The target was aspartate decarboxylase from Fluviicola, possibly a single domain of it: MINLLKSKIQELVVSESSLDYPGSISLPIELIRMANLTEFEQVFVNNKTSGARISTYVVLSKQNGFVSLNGAASHHFKKGDIIHVLSYRMVDEAEAPRFRPTLVRANDKNEVIEAIPYFI

The starting binder was a 120-residue nanobody: QVKLQQSGGGLVQPGGSLRLSCAASESISSFKTMGWYRQAPGNQRELVATIFNDGFTYYADSVKGRFTISRDNAKNTVYLQMNNLEPGDTAVYYCNLLGGPDDPYRSGYWGQGTQVTVSS

Predicted starting complex, target first:
Amino acid sequence: MINLLKSKIQELVVSESSLDYPGSISLPIELIRMANLTEFEQVFVNNKTSGARISTYVVLSKQNGFVSLNGAASHHFKKGDIIHVLSYRMVDEAEAPRFRPTLVRANDKNEVIEAIPYFI
Amino acid sequence: QVKLQQSGGGLVQPGGSLRLSCAASESISSFKTMGWYRQAPGNQRELVATIFNDGFTYYADSVKGRFTISRDNAKNTVYLQMNNLEPGDTAVYYCNLLGGPDDPYRSGYWGQGTQVTVSS
């Protein structure tokens, strides 16, 4: 078994950073579904703006286009930061050559503009 | 290998309607998502609409309220109903199936493309 990229969301813009909620990343249902993610799934969040990287879990955002970093995660992110969200899956090594991640690109309103598997 | 055969495109006047069809050689009910993309000359391919196996749908903002994605599992066919067409809808439209039974994380299957032209 090896750990392979399962999903990647590129170019999200942080809408809010809040200490008042449990540590998580809030994503709109559209992004969760299109990126083949599940609520409470572990993800890594890369801050393209600052270079920070964290591990957290996904929760559902109440608003379309609204992406927030919550709890202690908020110390590493601010409104307007550009981020990527990645999830990984354990895959049997025999299946690895045929495994393809789901790749999603977003616009500056956090709307999905591309959602197809890409070869890495 | 699943093969996708597209039909239903053509030339229409602004305000007109077309229905695109995408017939699969195998059952579509076992795929996670079915979708429509379009590409105009000189532009990147863009996602138009997606339907999930549980009925959740996604529409690009530029087509929301005008286009409807649907499927007929008995006929193994995905449809895109396009109403109130505008010159900006002129493109080659591609259907796509993702997350099939053989490899749910693999690149999907693509139709051959169907030209839609909206012109007076």

The site combined a target helix bearing Glu30, Arg33 and Met34, a strand from Val112 to Pro117, and a helix and loop spanning Glu95 to Pro101. The nanobody's CDR2 faced the first helix, its framework met the strand, and CDR3 reached target Arg89, Phe99 and Pro117. Residues are numbered sequentially along each chain, without an antibody numbering scheme. All structures and binding outcomes were computed, and none was tested by experiment. Each round modified the best design so far, called the template.

In round 1, Phe52Thr was predicted to bind far worse. This CDR2 ring had rested against target Arg33 and Met34, and with threonine the nanobody could not be placed reliably. A small polar side chain probably could not cover the methionine and the aliphatic part of the arginine.

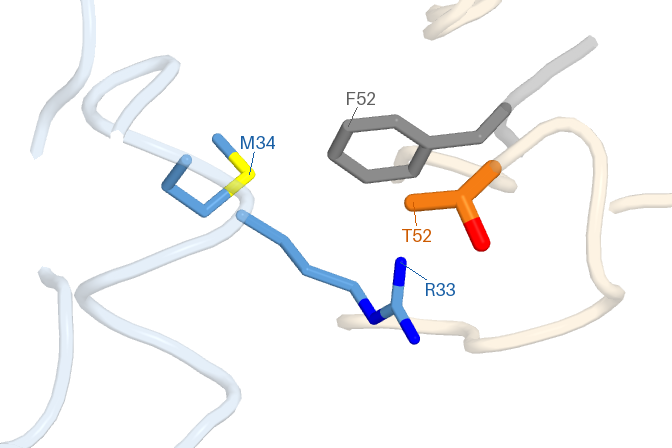
Phe52Thr beside target Arg33 and Met34, with the old side chain gray, the new one orange and target residues blue. Here and below, any dashes link polar atoms that lie close in one sampled model; the discussion ignores those that don't recur across predictions.

Round 2 introduced Lys32Arg + Tyr105Thr + Arg106Gln, and the modelled interface improved. In CDR1, Arg32 kept the lysine's hydrogen bond to target Asn36 and added one to the Arg33 backbone. In CDR3, Thr105 gave up the tyrosine's hold on target Arg89 but lay against Arg98 and Phe99, pairing its backbone with that of Arg100. Gln106 met target Phe99 and bonded to the Arg100 backbone, where the old arginine had made little contact. Removing a positive charge near target arginines may have helped, although no substitution could be credited alone. This variant became the template.

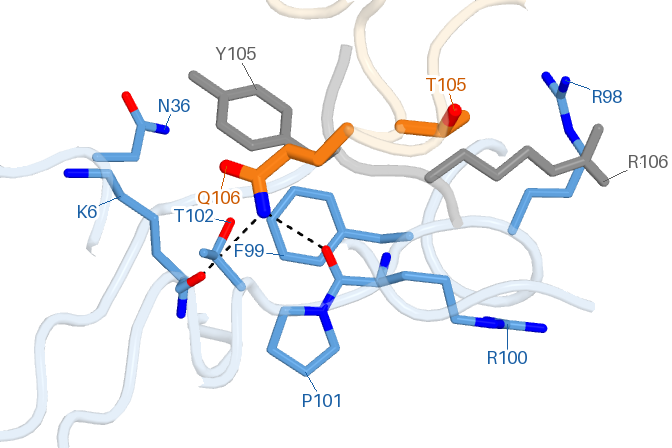
Tyr105Thr and Arg106Gln with target Arg98, Phe99 and Arg100.

Tyr58Thr, in round 3, ranked far worse. The CDR2 tyrosine had bridged helix and strand, contacting target Glu30, Met34 and Val112 and hydrogen bonding to the Val112 backbone. The variant had no dependable binding geometry, presumably because threonine, despite its hydroxyl, was too short to span that gap.

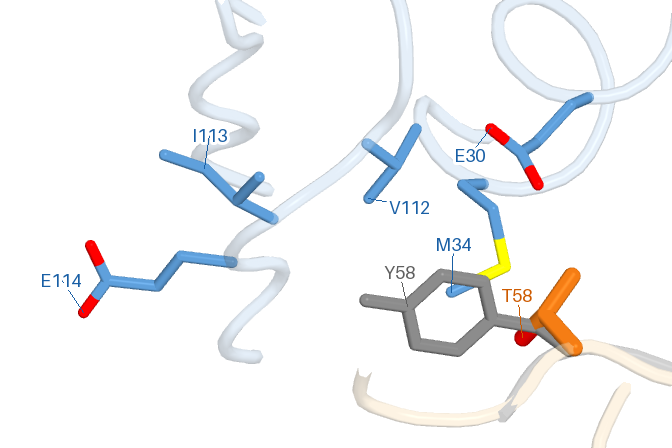
Tyr58Thr laid onto the earlier design's pose, with target Glu30, Met34 and Val112.

Round 4 tested Phe56Tyr + Ser107Ala and left predicted binding about the same. In CDR2, Tyr56 retained target Arg33 but lost the phenylalanine's contacts with Ile29 and Glu30. In CDR3, Ala107 only grazed target Arg98 and Arg100, as serine had. The pair was not kept.

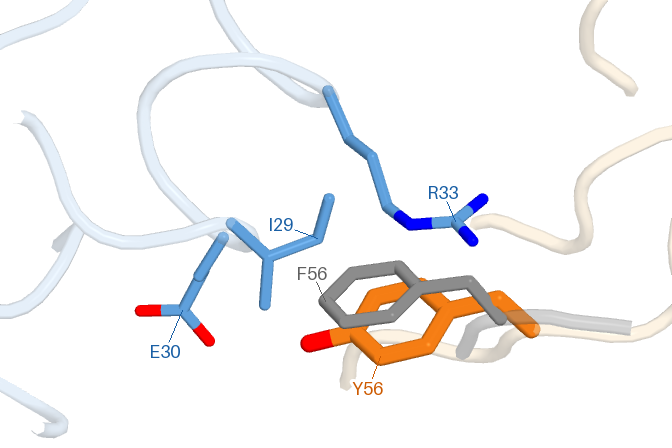
Phe56Tyr beside target Ile29, Glu30 and Arg33.

In round 5, Ser107Val was predicted to improve binding. Valine settled against target Arg100 and Ile120, suggesting that its branched, nonpolar side chain filled space that serine and alanine left open. Val107 joined the template.

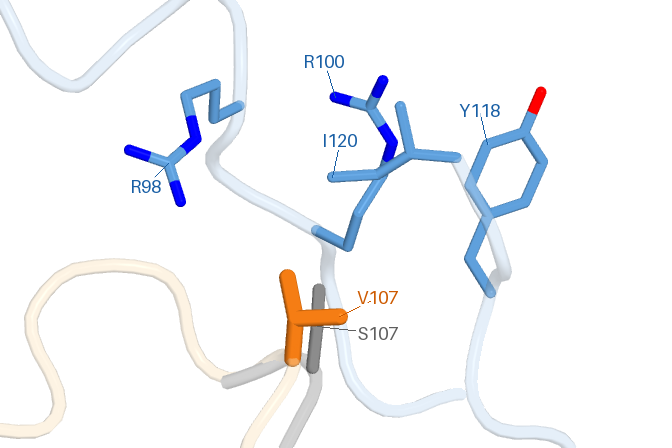
Ser107Val with target Arg98, Arg100 and Ile120.

With Asp54Asn in round 6, the modelled interaction became much weaker. The CDR2 aspartate had formed a salt bridge with target Arg33, and the variant gave no trustworthy complex. Since asparagine is nearly the same size but neutral, the negative charge appeared to be what mattered.

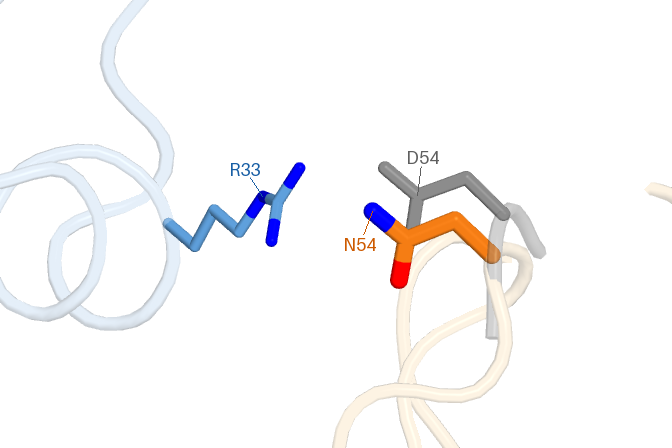
Asp54Asn beside target Arg33.

Round 7 combined Ser30Arg + Pro104Asp + Gln106Ala and ranked far worse. Position 30 in CDR1 made no lasting contact as either residue. In CDR3, Asp104 exchanged the proline's contact with target Glu95 for a salt bridge to Arg89. Ala106, however, lost the glutamine's contact with target Phe99 and its hydrogen bonds to the Lys6 and Arg100 backbones, and framework contacts with target Pro117 and Phe119 also disappeared. Losing the glutamine was a plausible cause, though it was not tested alone.

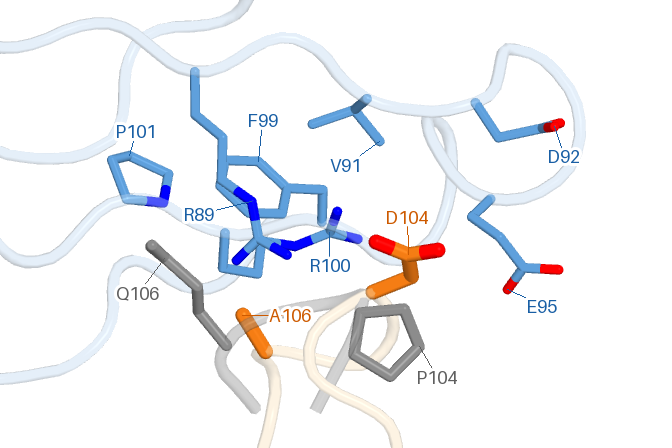
Gln106Ala and Pro104Asp with target Arg89, Glu95, Phe99 and Arg100.

Phe52Val + Tyr58Ser, in round 8, was predicted to impair binding severely. Both rings covering target Met34 were removed, and no reliable placement emerged. This agreed with the threonine substitutions, in which shrinking either position had been enough.

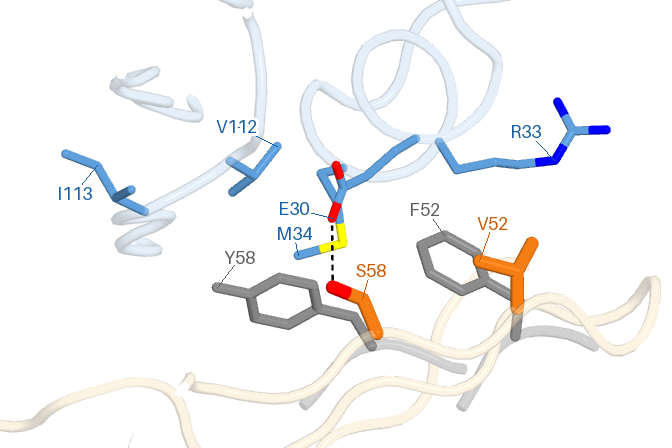
Tyr58Ser and Phe52Val with target Glu30, Arg33, Met34 and Val112.

In round 9, Arg32Tyr + Phe56Tyr + Tyr58Phe made the modelled interface deteriorate sharply. Tyr32 still bonded to target Asn36, while Tyr56 lost Glu30. Phe58, lacking a hydroxyl, made no hydrogen bond to the target's Val112 backbone and also lost Met34. The nanobody moved, gaining bonds to the target strand but breaking the backbone pairing of its Thr105 with target Arg100. A ring alone might therefore be insufficient at position 58, though the other substitutions could have contributed.

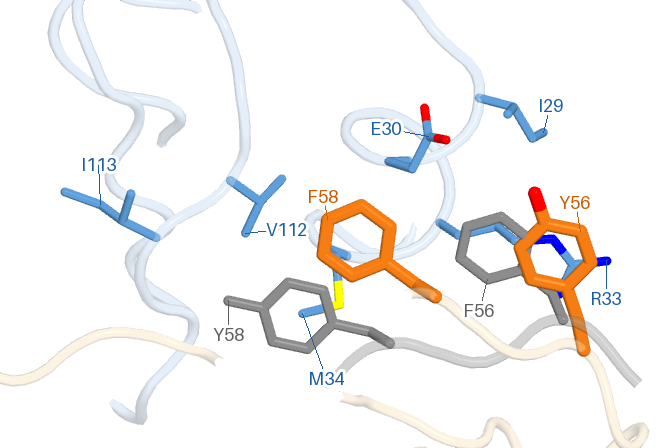
Tyr58Phe and Phe56Tyr with target Glu30, Arg33, Met34 and Val112.

Round 10 brought Tyr58Trp + Pro104Asp, which was predicted to bind better. Tryptophan preserved the tyrosine's contacts, including the hydrogen bond to the target's Val112 backbone, and extended to Ile113. Binder Thr50 also came against target Met34. Asp104 left target Glu95 and this time only brushed Arg89 and Phe99. The contacts pointed to the indole, which offers both a broader surface and a hydrogen bond donor, but its effect was not isolated. Both substitutions entered the template.

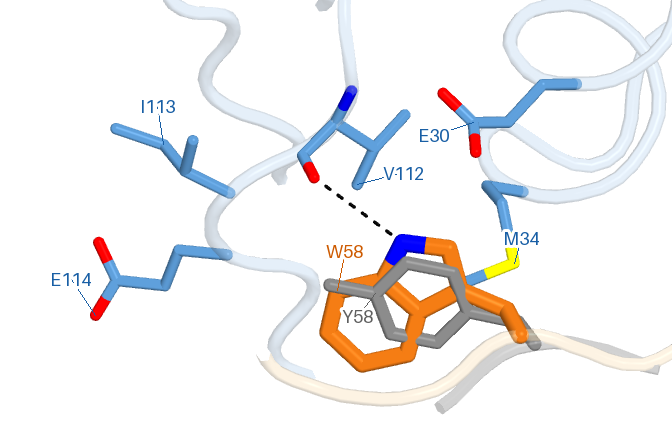
Tyr58Trp with target Glu30, Met34, Val112 and Ile113.

Asp104Ile + Gly108Ala, in round 11, ranked about level with the template. Ile104 lay against target Glu95, Arg98 and Phe99, and Ala108, also in CDR3, reached Pro117, which glycine had not. The nanobody shifted, however: its Arg32 traded the bond to target Asn36 for others, Tyr37 lost target Pro117, and Phe56 lost target Glu30. Gains and losses may have cancelled, and the pair was set aside.

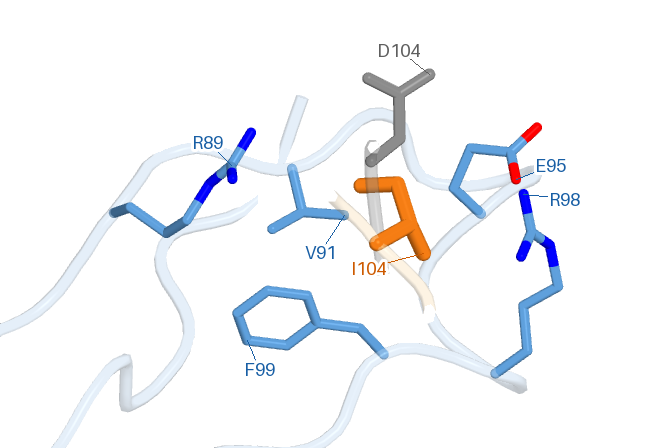
Asp104Ile with target Glu95, Arg98 and Phe99.

Round 12 tested Gly108Ala alone, and the modelled interaction got weaker. Here alanine, like glycine, found no stable partner. Elsewhere, binder Trp58 bonded to target Glu30 instead of the Val112 backbone, and binder Asp61 approached the similarly charged target Glu111. Local contacts did not explain these changes. Glycine may have allowed a favorable loop shape, with Ile104 offsetting its loss in the previous round.

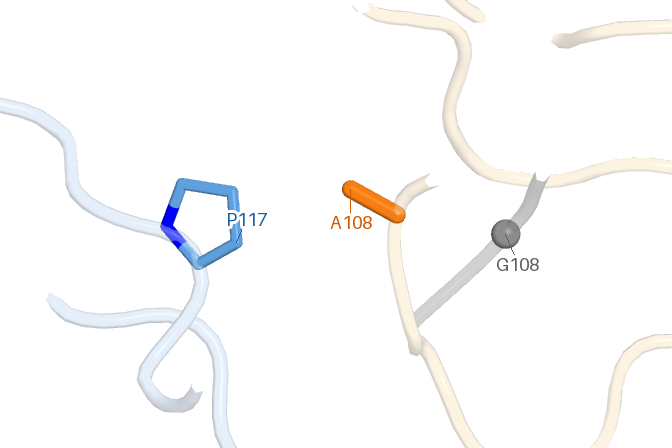
Gly108Ala near target Pro117.

In round 13, Asp54Trp was predicted to bind far worse. The salt bridge to target Arg33 was forfeited, and the binding geometry again became uncertain. Tryptophan can stack against arginine, but here it seemed no better able than asparagine to replace the charge.

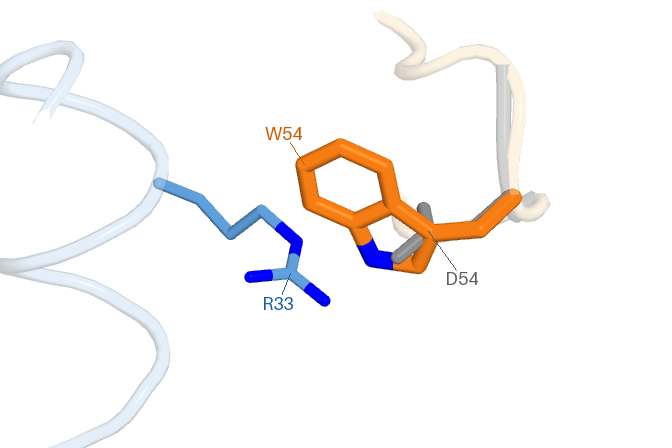
Asp54Trp laid onto the earlier design's pose, beside target Arg33.

Round 14 applied Trp58Tyr + Gln106Pro + Val107Tyr, and the modelled interface deteriorated greatly. Tyr58 gave up target Ile113. Pro106 touched target Arg100 but, having neither a side-chain amide nor a backbone NH, lost the glutamine's hydrogen bonds. Tyr107 left target Arg100 for Pro117, Tyr118 and Phe119, and as the nanobody moved, its Thr105 lost target Arg98 and Arg100. Because Tyr58 had served in earlier templates, the CDR3 substitutions were the likelier source of so large a decline.

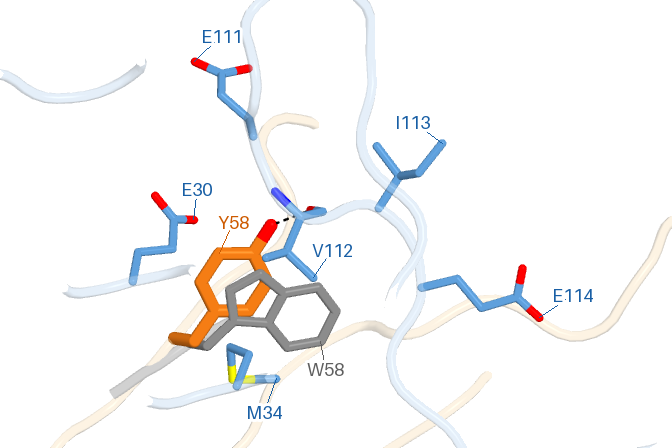
Trp58Tyr with target Glu30, Met34, Val112 and Ile113.

Asp104Glu, in round 15, produced no clear change in predicted binding and was not adopted. Where aspartate had skimmed target Arg89 and Phe99, the longer glutamate put its negative charge near target Glu95, apparently at little cost.

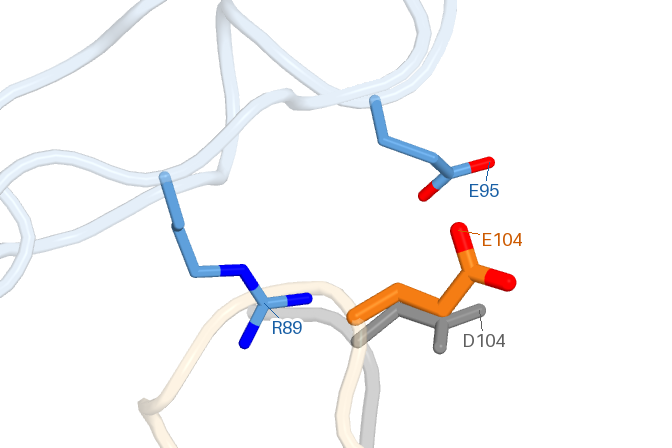
Asp104Glu with target Arg89 and Glu95.

In round 16, Asp104Asn ranked about the same as the template, which was retained. Asparagine made only glancing contact with target Arg89, Glu95 and Phe99. The same exchange had been very costly at binder position 54, suggesting that a charge mattered when it had a steady partner.

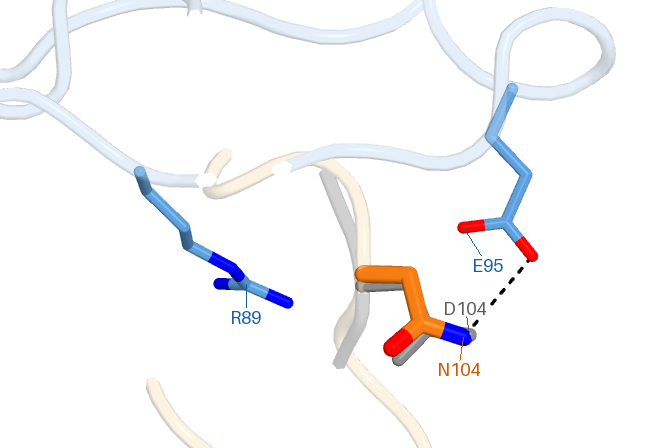
Asp104Asn with target Arg89 and Glu95.

Round 17 introduced Arg32His + Phe52Val + Trp58Ser, and the modelled interaction became far weaker. The replaced residues had engaged target Asn36, the Arg33 and Met34 surface, and the strand at Val112 and Ile113. No credible complex was obtained. Valine and serine at these positions had already fared badly together, so little could be learned about histidine.

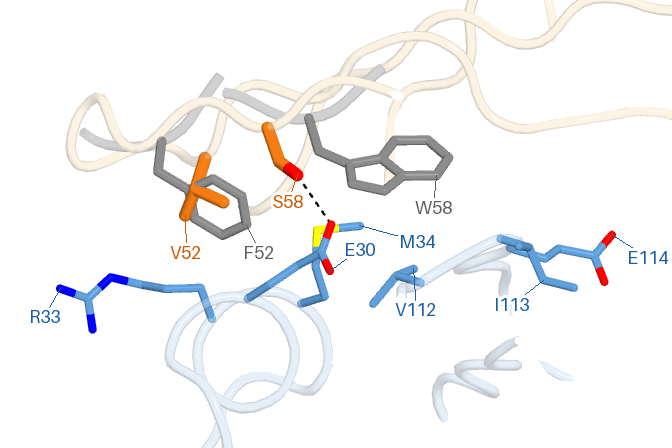
Trp58Ser and Phe52Val with target Arg33, Met34, Val112 and Ile113.

With Asp104Gln in round 18, the modelled interface was essentially unchanged in quality. Glutamine rested against target Glu95, a closer contact than aspartate had made, but it brought no evident benefit and was not kept.

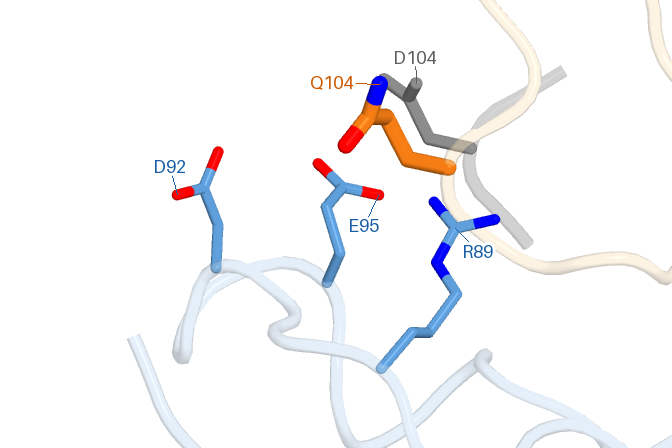
Asp104Gln with target Arg89, Asp92 and Glu95.

The best design was thus the template from round 10, carrying Lys32Arg + Tyr58Trp + Pro104Asp + Tyr105Thr + Arg106Gln + Ser107Val. It ranked far better than the starting nanobody, although confidence in its predicted interface was only moderate.

Its sequence was: QVKLQQSGGGLVQPGGSLRLSCAASESISSFRTMGWYRQAPGNQRELVATIFNDGFTWYADSVKGRFTISRDNAKNTVYLQMNNLEPGDTAVYYCNLLGGPDDDTQVGYWGQGTQVTVSS

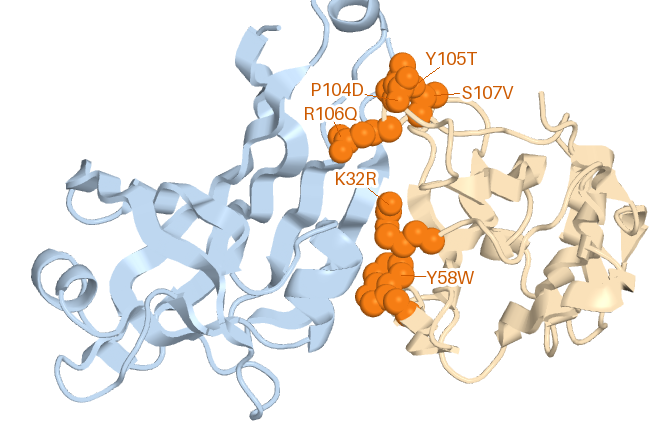
The whole final complex, with the target pale blue, the binder pale orange and side chains that differ from the start as orange spheres.

For this target, the predictions favored a CDR2 built around three residues: phenylalanine at 52 over target Arg33 and Met34, aspartate at 54 paired with target Arg33, and a large aromatic hydrogen bond donor at 58 reaching the target's Val112 backbone. Tyrosine served there, and tryptophan featured in the best design. In support, binder Arg32 bonded to target Asn36, Phe56 lay along the helix, and framework Tyr37, Arg45, Leu47 and Trp110 covered target Ala115, Pro117 and Phe119.

In CDR3, the predictions favored threonine at 105 and glutamine at 106, introduced together and bonding to the target backbone around Arg100, followed by a compact hydrophobic valine at 107 and glycine at 108. Position 104 accepted acidic and amide side chains about equally. The changes to avoid were small side chains at 52 or 58, loss of the negative charge at 54 and, on less direct evidence, loss of the hydrogen bonds at 58 or 106.